Swaps in an antibody Fv against a VRR-NUC domain protein

The target was a VRR-NUC domain protein: MKESYIVKAILKHLKRVPGCFCWKEHGGMYGTAGIPDIIACIGGRFFAFEVKTERGRATKLQEATLRKILAAGGMASVVRSVADVQAVIEDALHRDKDCKGTIHKKEEIPDELDERI

The starting Fv, numbered sequentially along each chain, was: VH: EVQLQESGPSLVKPSQTLSLTCSVTGDSITNQGWSWIRKFPGNKLEYMGYISINLLTNYHPSLKSRISITRDTSKNQHYLQLSSVTTEDTATYYCANGPFSYWGEGTLVTVSA VL: DIVLTQSPATLSVTPGDSVSLSCRASQSVALILHWYQQKSHESPRLLIKYASKSVSGIPSRFSGSGSGTDFTLSINSVETEDFGMYFCQQSLETPYTFGGGTKLEIK

Predicted starting complex, target first:
């Protein structure tokens, strides 16, 4: 299955998710390197999905960008299906219900993640 | 609060289908997704699969041809089926919620002739 | 699959000691690394999520740190109820995977 078919299926699904605004990123010479394929705001939360086929792997640059998104408090994941995307969304919603702890501080961001922001 | 309890046979013969039930109390199973995890002898934990609120499933690739996770909202239960079992499927089986923050008690299933 | 390697396999300590348990990933899992405790005859219990975030109802003596490939669970002043198995787990991508575990036992 081509990656583009998986991206299309995910976008179709996300448009049906309540409180979701999403789009496909089309990297260009002016954009941030390694931007994930799909960006979504769901219930005020930032989500980024790097889409790969069954055998595909995120590049080193893509993984670094995912780490930066996570360090900034967003949700990011490598996904291969609509089911993967839905699991990430559901995990984020339950994280808020389960957690009463301290918000993660910026000074805990690894130096290598800061290179690209 | 939310409690999970596995039930099913403790002994299954090779080539048969393992069928387990997870009974959920304290919340509706429609409010989140549900997972199955197993623990092999020697303390190795393996994620088996997940069913979302929208009935989308994700399965471990090594199990994809043999596994089915389903649910019944009227009974507030979800189910694991694993076909064509071998002795290597002997493990303690746990149900859990999607993010693995709540786990059932676990049930030992032995696959033996 | 992302392999998580935990070390040491066994830690023998006396109550009151402070310990650190290591989890190393075969490739970066960013911050999406979680820690679980499993005592004898019990189910796993979530201790720390997203490398360092506390979980409601978990004693403050448990803390986590790390990112990328190297993660640590720290237990300050181990108590008798803390003995058991500890597992790390990644959910950056499917299949989600667990580490092989560290057994914390009484010296």
């Amino acid at each position: 299955m081509k990656e583009s078919y998986i991206v299309k299926a995910i976008l179709k699904h996300l448009k049906r998710v309540p409180g979701c605004f999403c789009w496909k990123e089309h990297g260009g010479m002016y954009g941030t390197a390694g931007i994930p394929d799909i960006i979504a705001c769901i219930g005020g939360r930032f989500f980024a999905f790097e889409v790969k086929t069954e055998r595909g792997r995120a590049t080193k640059l893509q993984e670094a960008t995912l780490r930066k998104i996570l360090a900034a408090g967003g949700m990011a994941s490598v996904v291969r299906s609509v089911a993967d995307v839905q699991a990430v969304i559901e995990d984020a919603l339950h994280r808020d219900k389960d957690c009463k702890g301290t918000i993660h501080k910026k000074e805990e961001i690894p130096d290598e993640l800061d290179e690209r922001i | 609060e939310v409690q999970l309890q596995e039930s099913g046979p403790s002994l299954v013969k090779p080539s048969q289908t393992l069928s387990l039930t997870c009974s959920v109390t304290g919340d509706s199973i429609t409010n989140q997704g549900w997972s199955w995890i197993r623990k092999f002898p020697g303390n190795k934990l393996e994620y088996m699969g997940y069913i979302s609120i929208n009935l989308l499933t994700n399965y471990h690739p090594s199990l994809k041809s043999r596994i089915s996770i389903t649910r019944d909202t009227s009974k507030n239960q979800h189910y694991l089926q694993l076909s064509s079992v071998t002795t290597e499927d002997t493990a303690t089986y746990y149900c859990a919620n999607g993010p693995f923050s709540y786990w059932g008690e676990g049930t030992l299933v032995t696959v033996s002739a | 699959d992302i392999v998580l390697t935990q070390s040491p396999a066994t830690l023998s300590v006396t109550p009151g000691d402070s310990v650190s348990l290591s989890c190393r990933a075969s490739q970066s899992v960013a911050l999406i690394l979680h820690w679980y405790q499993q005592k004898s005859h019990e189910s796993p219990r979530l201790l720390i999520k997203y490398a360092s975030k506390s979980v409601s109802g978990i004693p403050s003596r448990f803390s986590g740190s790390g990112s990328g490939t190297d993660f640590t669970l720290s237990i300050n002043s181990v108590e008798t109820e803390d003995f058991g198995m500890y597992f790390c787990q990644q959910s950056l991508e499917t299949p989600y995977t667990f580490g092989g575990g560290t057994k914390l036992e009484i010296k």

All structures and binding effects here were computed, and none was measured.

1. The first candidate carried light T94S, at a CDR-L3 threonine that hydrogen-bonded to target Asp84. With the swap in place, predicted affinity was about unchanged, and the starting design remained the baseline. Serine only grazed target Arg80 and Asp84, and light Lys49 lost its bond to the target Arg95 backbone. The threonine's hydrogen bond apparently contributed little.

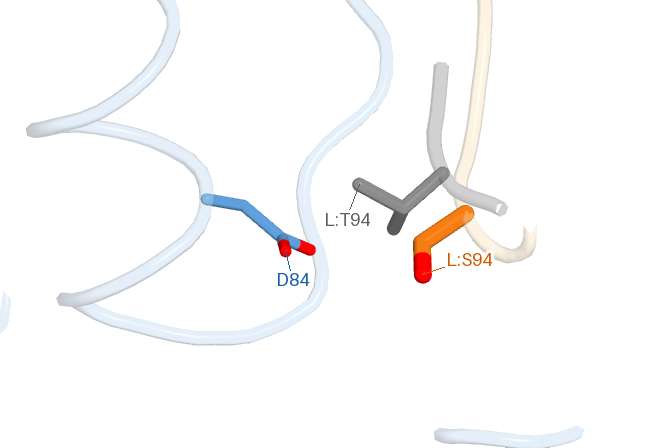
Light T94S beside target Asp84, with the old side chain gray, the new one orange and the target blue. The close-ups each come from a single predicted structure, whose polar contacts are dashed; some don't hold up in repeat predictions, and the text doesn't count them.

2. Heavy S52Y/light I32F put aromatic rings where serine had rested against target Gln86 and isoleucine against target Leu70. When both swaps were made, predicted binding fell sharply, and neither was kept. No reliable bound arrangement emerged. Either ring may have been too bulky for its site.

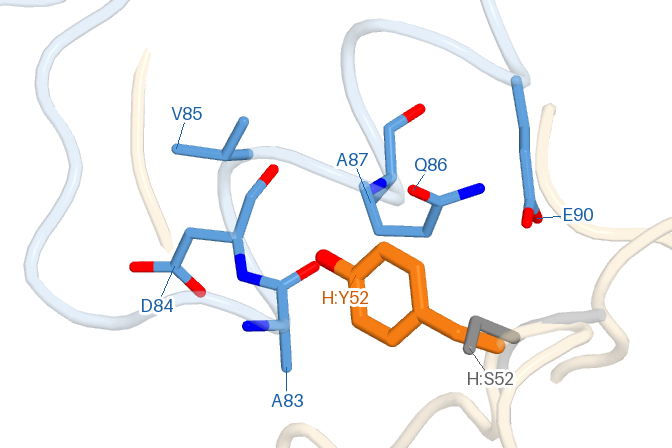
Heavy S52Y overlaid on the baseline pose, with target Ala83 through Ala87 and Glu90.

3. Heavy S52D/light S28N changed the same heavy serine, along with a CDR-L1 serine that skimmed target Glu63 and Arg67. The computed effect on binding was strongly negative, so the baseline stood. The docking was uncertain, but an aspartate near target Glu90 could have been repelled.

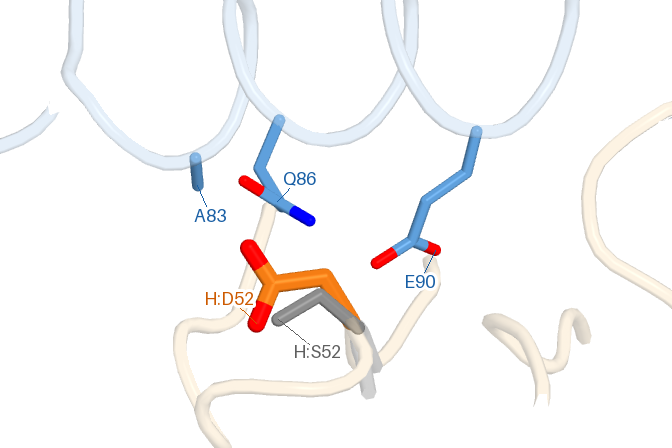
Heavy S52D overlaid on the baseline pose, with target Ala83, Gln86 and Glu90.

4. Heavy Y50L/I53D altered two CDR-H2 residues that hydrogen-bonded to target Glu90, the isoleucine through its backbone. The tyrosine also lay against target Ala87. Once these were in, predicted affinity was far lower, and the pair was dropped. The complex was poorly defined. Removing the tyrosine hydroxyl and placing an acid beside that glutamate were both plausible causes.

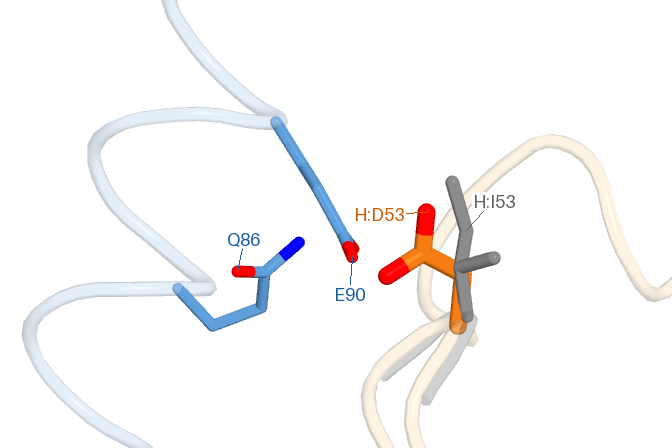
Heavy I53D overlaid on the baseline pose, with target Gln86 and Glu90.

5. Light K49A/L92R replaced a framework lysine bonded to the target Arg95 backbone and a CDR-L3 leucine whose main chain paired with the target strand at Ser77 and Val78. With these swaps, modelled binding went down, and the baseline held. No dependable pose was found. Alanine could not make the lysine's bond, and arginine may have disturbed the strand pairing.

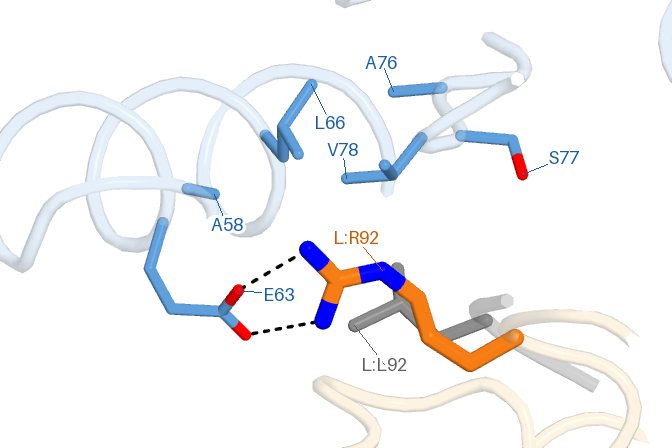
Light L92R with target Glu63, Leu66 and Ala76 through Val78.

6. Light I32N/T94I changed the isoleucine on target Leu70 and the threonine bonded to target Asp84. The predicted effect on binding was positive, and this became the baseline. Light Asn32 kept the Leu70 contact and added a hydrogen bond to the target Ala76 backbone, while light Ile94 rested against Asp84. Light Tyr96 also gained a bond to target Asp91. An amide satisfying an exposed backbone group was an attractive explanation, though neither swap was tested alone.

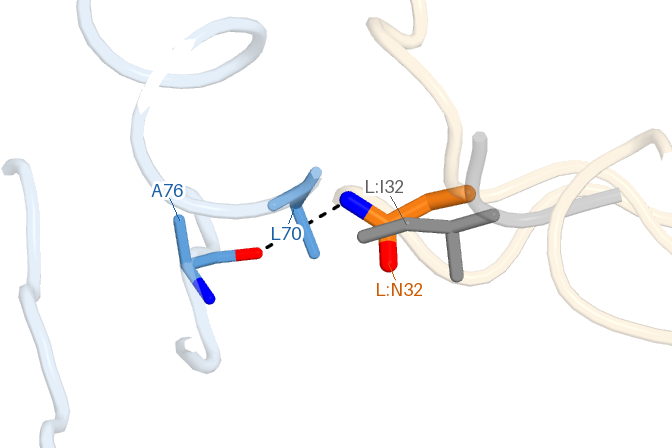
Light I32N with target Leu70 and Ala76.

7. Heavy N58R/light N32I replaced a CDR-H2 asparagine that touched target Ala83 and bonded to Asp84, and reverted the asparagine bonded to target Ala76. With both in the sequence, expected affinity was much lower, and neither was retained. The model gave no trustworthy pose. Light Ile32 had docked in the starting design, so I suspected the long arginine, although losing the Ala76 bond could have contributed.

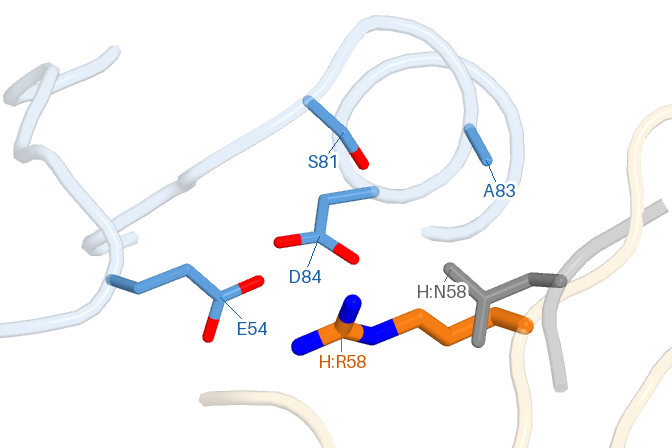
Heavy N58R with target Glu54, Ser81, Ala83 and Asp84.

8. Heavy I53N/light H34Y changed the isoleucine lying against target Glu90 and a CDR-L1 histidine that contacted and hydrogen-bonded to target Arg95. When they were made, predicted binding dropped steeply, leaving the baseline in place. Without a credible complex, lost nonpolar packing could not be separated from crowding by the tyrosine.

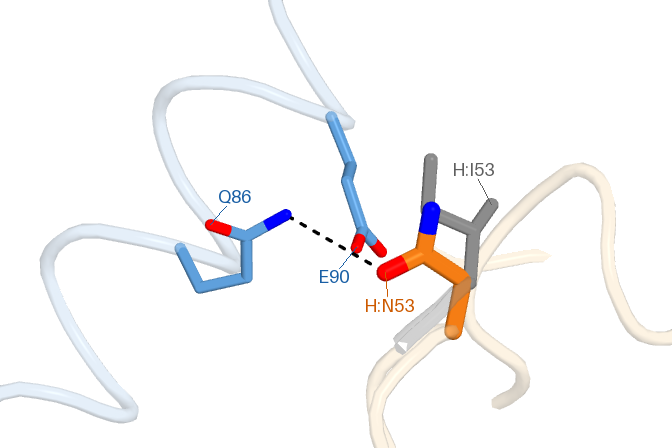
Heavy I53N with target Gln86 and Glu90.

9. Heavy N54S shortened a CDR-H2 residue that leaned on target Gln86. Its computed effect on binding was negative, so the asparagine stayed. Serine hardly reached Gln86, and light Ala30 lost contact with target Leu66. The position seemed to need the longer reach of the amide.

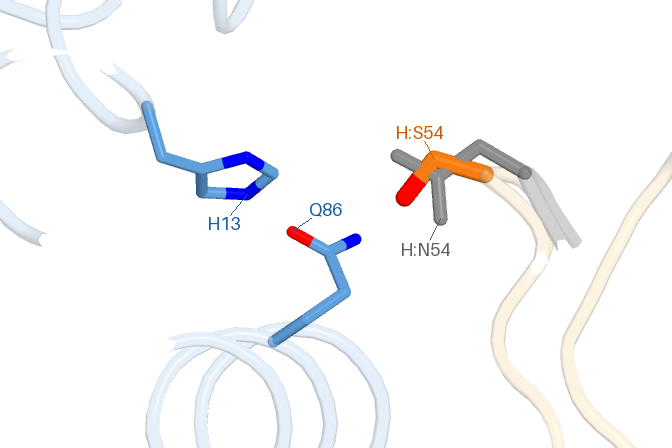
Heavy N54S with target His13 and Gln86.

10. Heavy F100E/light E93M replaced a CDR-H3 phenylalanine that brushed target Arg95 and a CDR-L3 glutamate that lay on target Val78 and formed a salt bridge with Arg80. Once both were present, predicted affinity was far lower, and they were discarded. The binder's placement was uncertain. Methionine could not keep the salt bridge, and the phenylalanine may have supported its own loop.

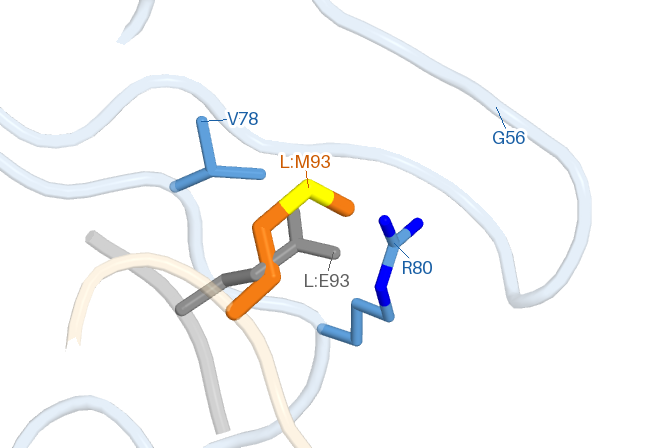
Light E93M overlaid on the baseline pose, with target Gly56, Val78 and Arg80.

11. Heavy P99A/light L92D changed the CDR-H3 proline against target His94 and Arg95 and the leucine paired with target Val78. With these swaps, computed binding went down a long way, and the baseline stood. No convincing pose remained. A carboxylate beside the nonpolar valine would probably be costly to bury, though the alanine could have shared the blame.

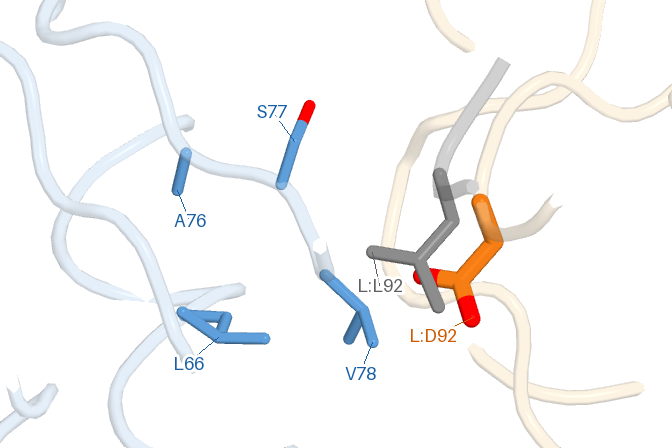
Light L92D overlaid on the baseline pose, with target Leu66 and Ala76 through Val78.

12. Heavy N58D turned the amide bonded to target Asp84 into an acid. The predicted effect on binding was severely negative, and the swap was rejected. The complex could not be modelled reliably. Since the two side chains are nearly the same shape, repulsion from Asp84 was the likeliest cause.

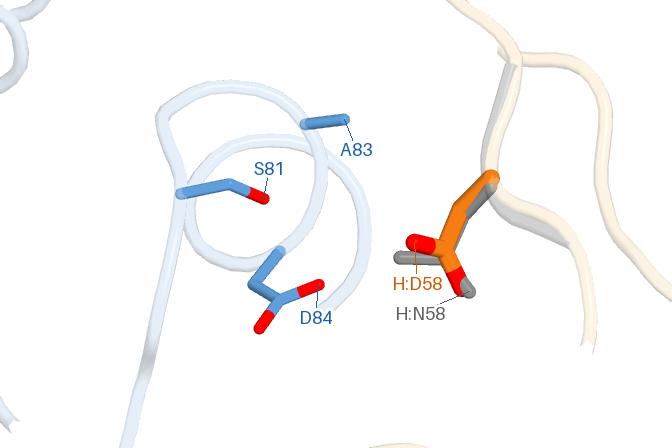
Heavy N58D overlaid on the baseline pose, with target Ser81, Ala83 and Asp84.

13. Light H34Y, now alone, replaced the histidine bonded to target Arg95. With tyrosine there, expected affinity was much lower, so histidine stayed. Again the docking was unresolved. The larger ring probably did not fit beside the arginine, and this swap could by itself have explained candidate 8.

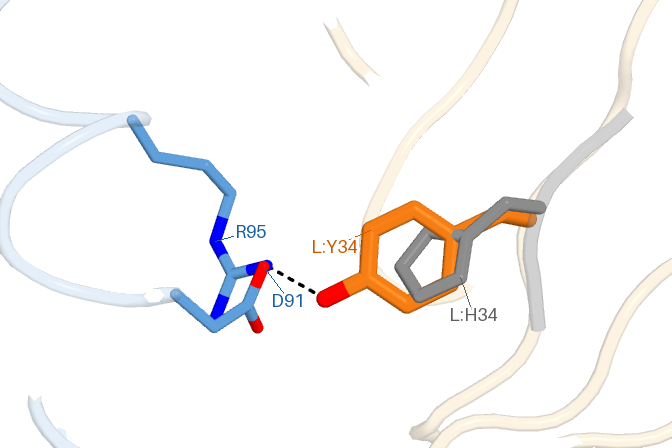
Light H34Y with target Asp91 and Arg95.

14. Heavy P99N replaced the proline that touched target His94 and Arg95 and bonded to the latter through its backbone. When it was made, predicted binding stayed about level, and the baseline was kept. Asparagine retained only the packing against Arg95, suggesting that the proline ring was dispensable.

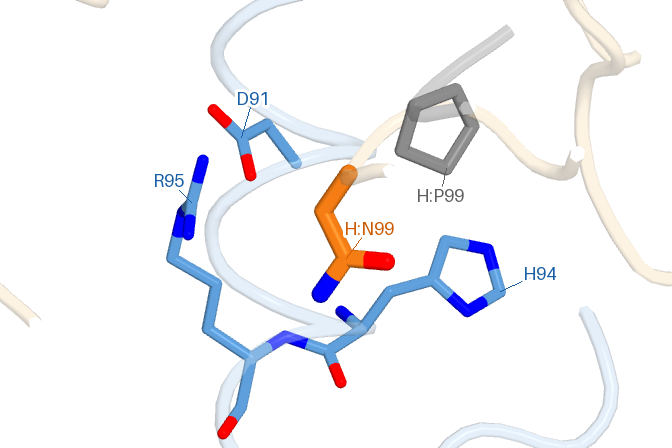
Heavy P99N with target Asp91, His94 and Arg95.

15. Light A30N changed a CDR-L1 alanine that sat against Leu66 and Arg67 on a target helix. Its modelled effect on binding was strongly negative, and it was not carried forward. There was no firm pose to inspect, but a polar amide probably suited this leucine-lined surface poorly.

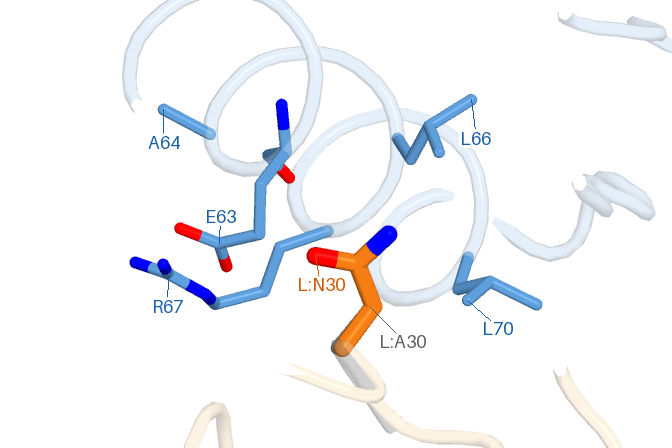
Light A30N overlaid on the baseline pose, with target Glu63, Leu66, Arg67 and Leu70.

16. Heavy T57L altered a CDR-H2 threonine that only grazed target Ala83. Once leucine was in, predicted affinity was higher, and this became the baseline. The leucine was just as peripheral, although neighbouring heavy Leu56 gained contact with target Val82 while light Ala30 lost target Leu66. The contacts did not clearly explain the gain; a small adjustment of the loop was possible.

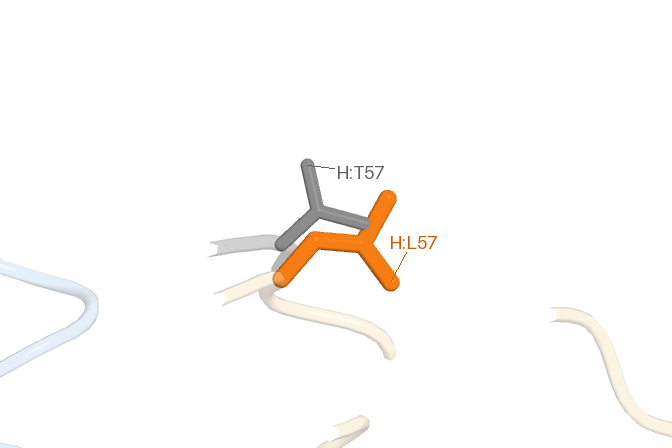
Heavy T57L, with no target residue close enough to draw.

17. Heavy Q32H/light A30V changed a CDR-H1 glutamine against target His94 and the alanine against target Arg67. With both swaps, predicted binding rose greatly, giving a new baseline. Heavy His32 hydrogen-bonded to His94, and light Val30 covered target Leu66, Arg67 and Leu70. Heavy Ser101 also met His94 and light Gln89 bonded to target Arg95, while heavy Pro99 stopped packing against those two residues and heavy Gly33 lost its bond to target Glu90. Valine plausibly supplied the nonpolar surface that asparagine had lacked, but the credit could not be divided between the swaps.

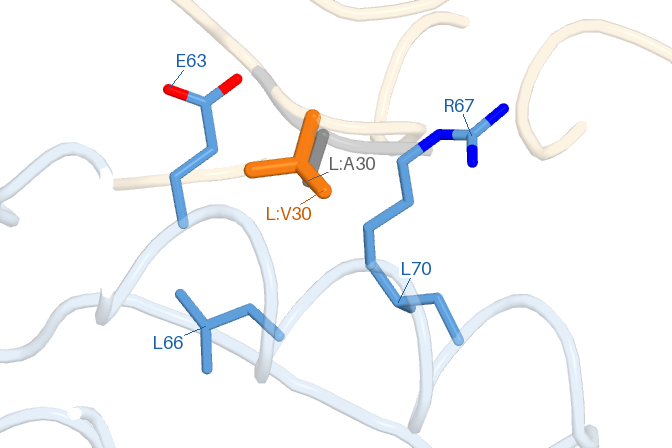
Light A30V with target Glu63, Leu66, Arg67 and Leu70.

18. Light S56H replaced a CDR-L2 serine in marginal contact with target Asp98. The computed effect on binding was roughly neutral, and the baseline stood. Histidine scarcely reached Asp98 either, so the site was probably too peripheral to matter. Heavy His32 lost its bond to target His94, which cautioned against attributing much to that bond.

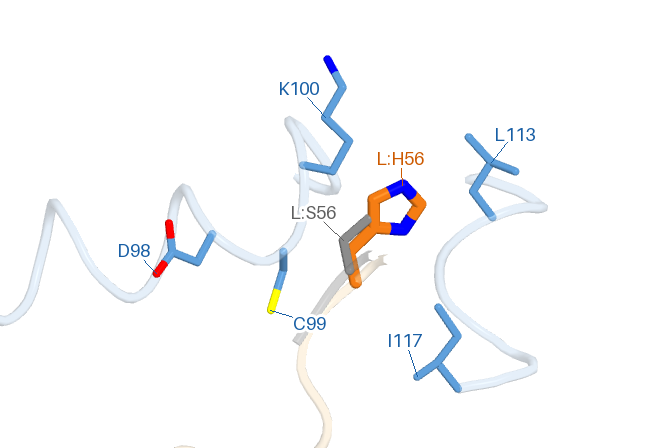
Light S56H with target Asp98, Cys99, Lys100, Leu113 and Ile117.

The best design was candidate 17, which carried heavy Q32H/T57L and light A30V/I32N/T94I. It had a confidently modelled interface and was predicted to bind far better than the start: VH: EVQLQESGPSLVKPSQTLSLTCSVTGDSITNHGWSWIRKFPGNKLEYMGYISINLLLNYHPSLKSRISITRDTSKNQHYLQLSSVTTEDTATYYCANGPFSYWGEGTLVTVSA VL: DIVLTQSPATLSVTPGDSVSLSCRASQSVVLNLHWYQQKSHESPRLLIKYASKSVSGIPSRFSGSGSGTDFTLSINSVETEDFGMYFCQQSLEIPYTFGGGTKLEIK

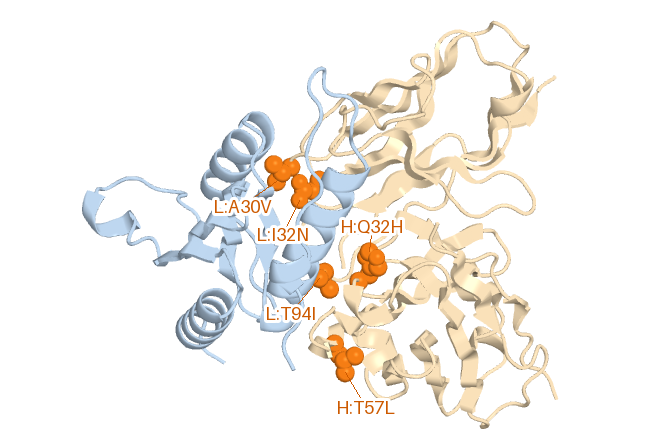
The final complex, with the target pale blue, the binder pale orange and side chains that differ from the start as orange spheres.

On the light chain, the predictions favored nonpolar Val30 and Leu31 against the target helix around Leu70, with Asn32 reaching the target Ala76 backbone. In CDR-L3, Leu92 paired with the target strand, Glu93 offered an acid to target Arg80, and Ile94 lay against target Asp84 without needing a hydrogen bond. Light His34, Lys49, Tyr50 and Gln89 surrounded target Arg95.

On the heavy chain, they favored an uncharged CDR-H2 along the target helix bearing Asp84 and Glu90: Tyr50 for its hydrogen bond, a small Ser52, amides at 54 and 58, and aliphatic residues at 53, 56 and 57. Polar heavy His32, Asn97 and Ser101 met target His94.

The clearest things to avoid, each predicted to weaken binding on its own, were an acid at heavy 58, tyrosine at light 34, asparagine at light 30 and, less severely, serine at heavy 54. Bulk or charge at heavy 52, charge at light 92 and loss of the acid at light 93 were also disfavored, but only in paired swaps, so those warnings were less certain.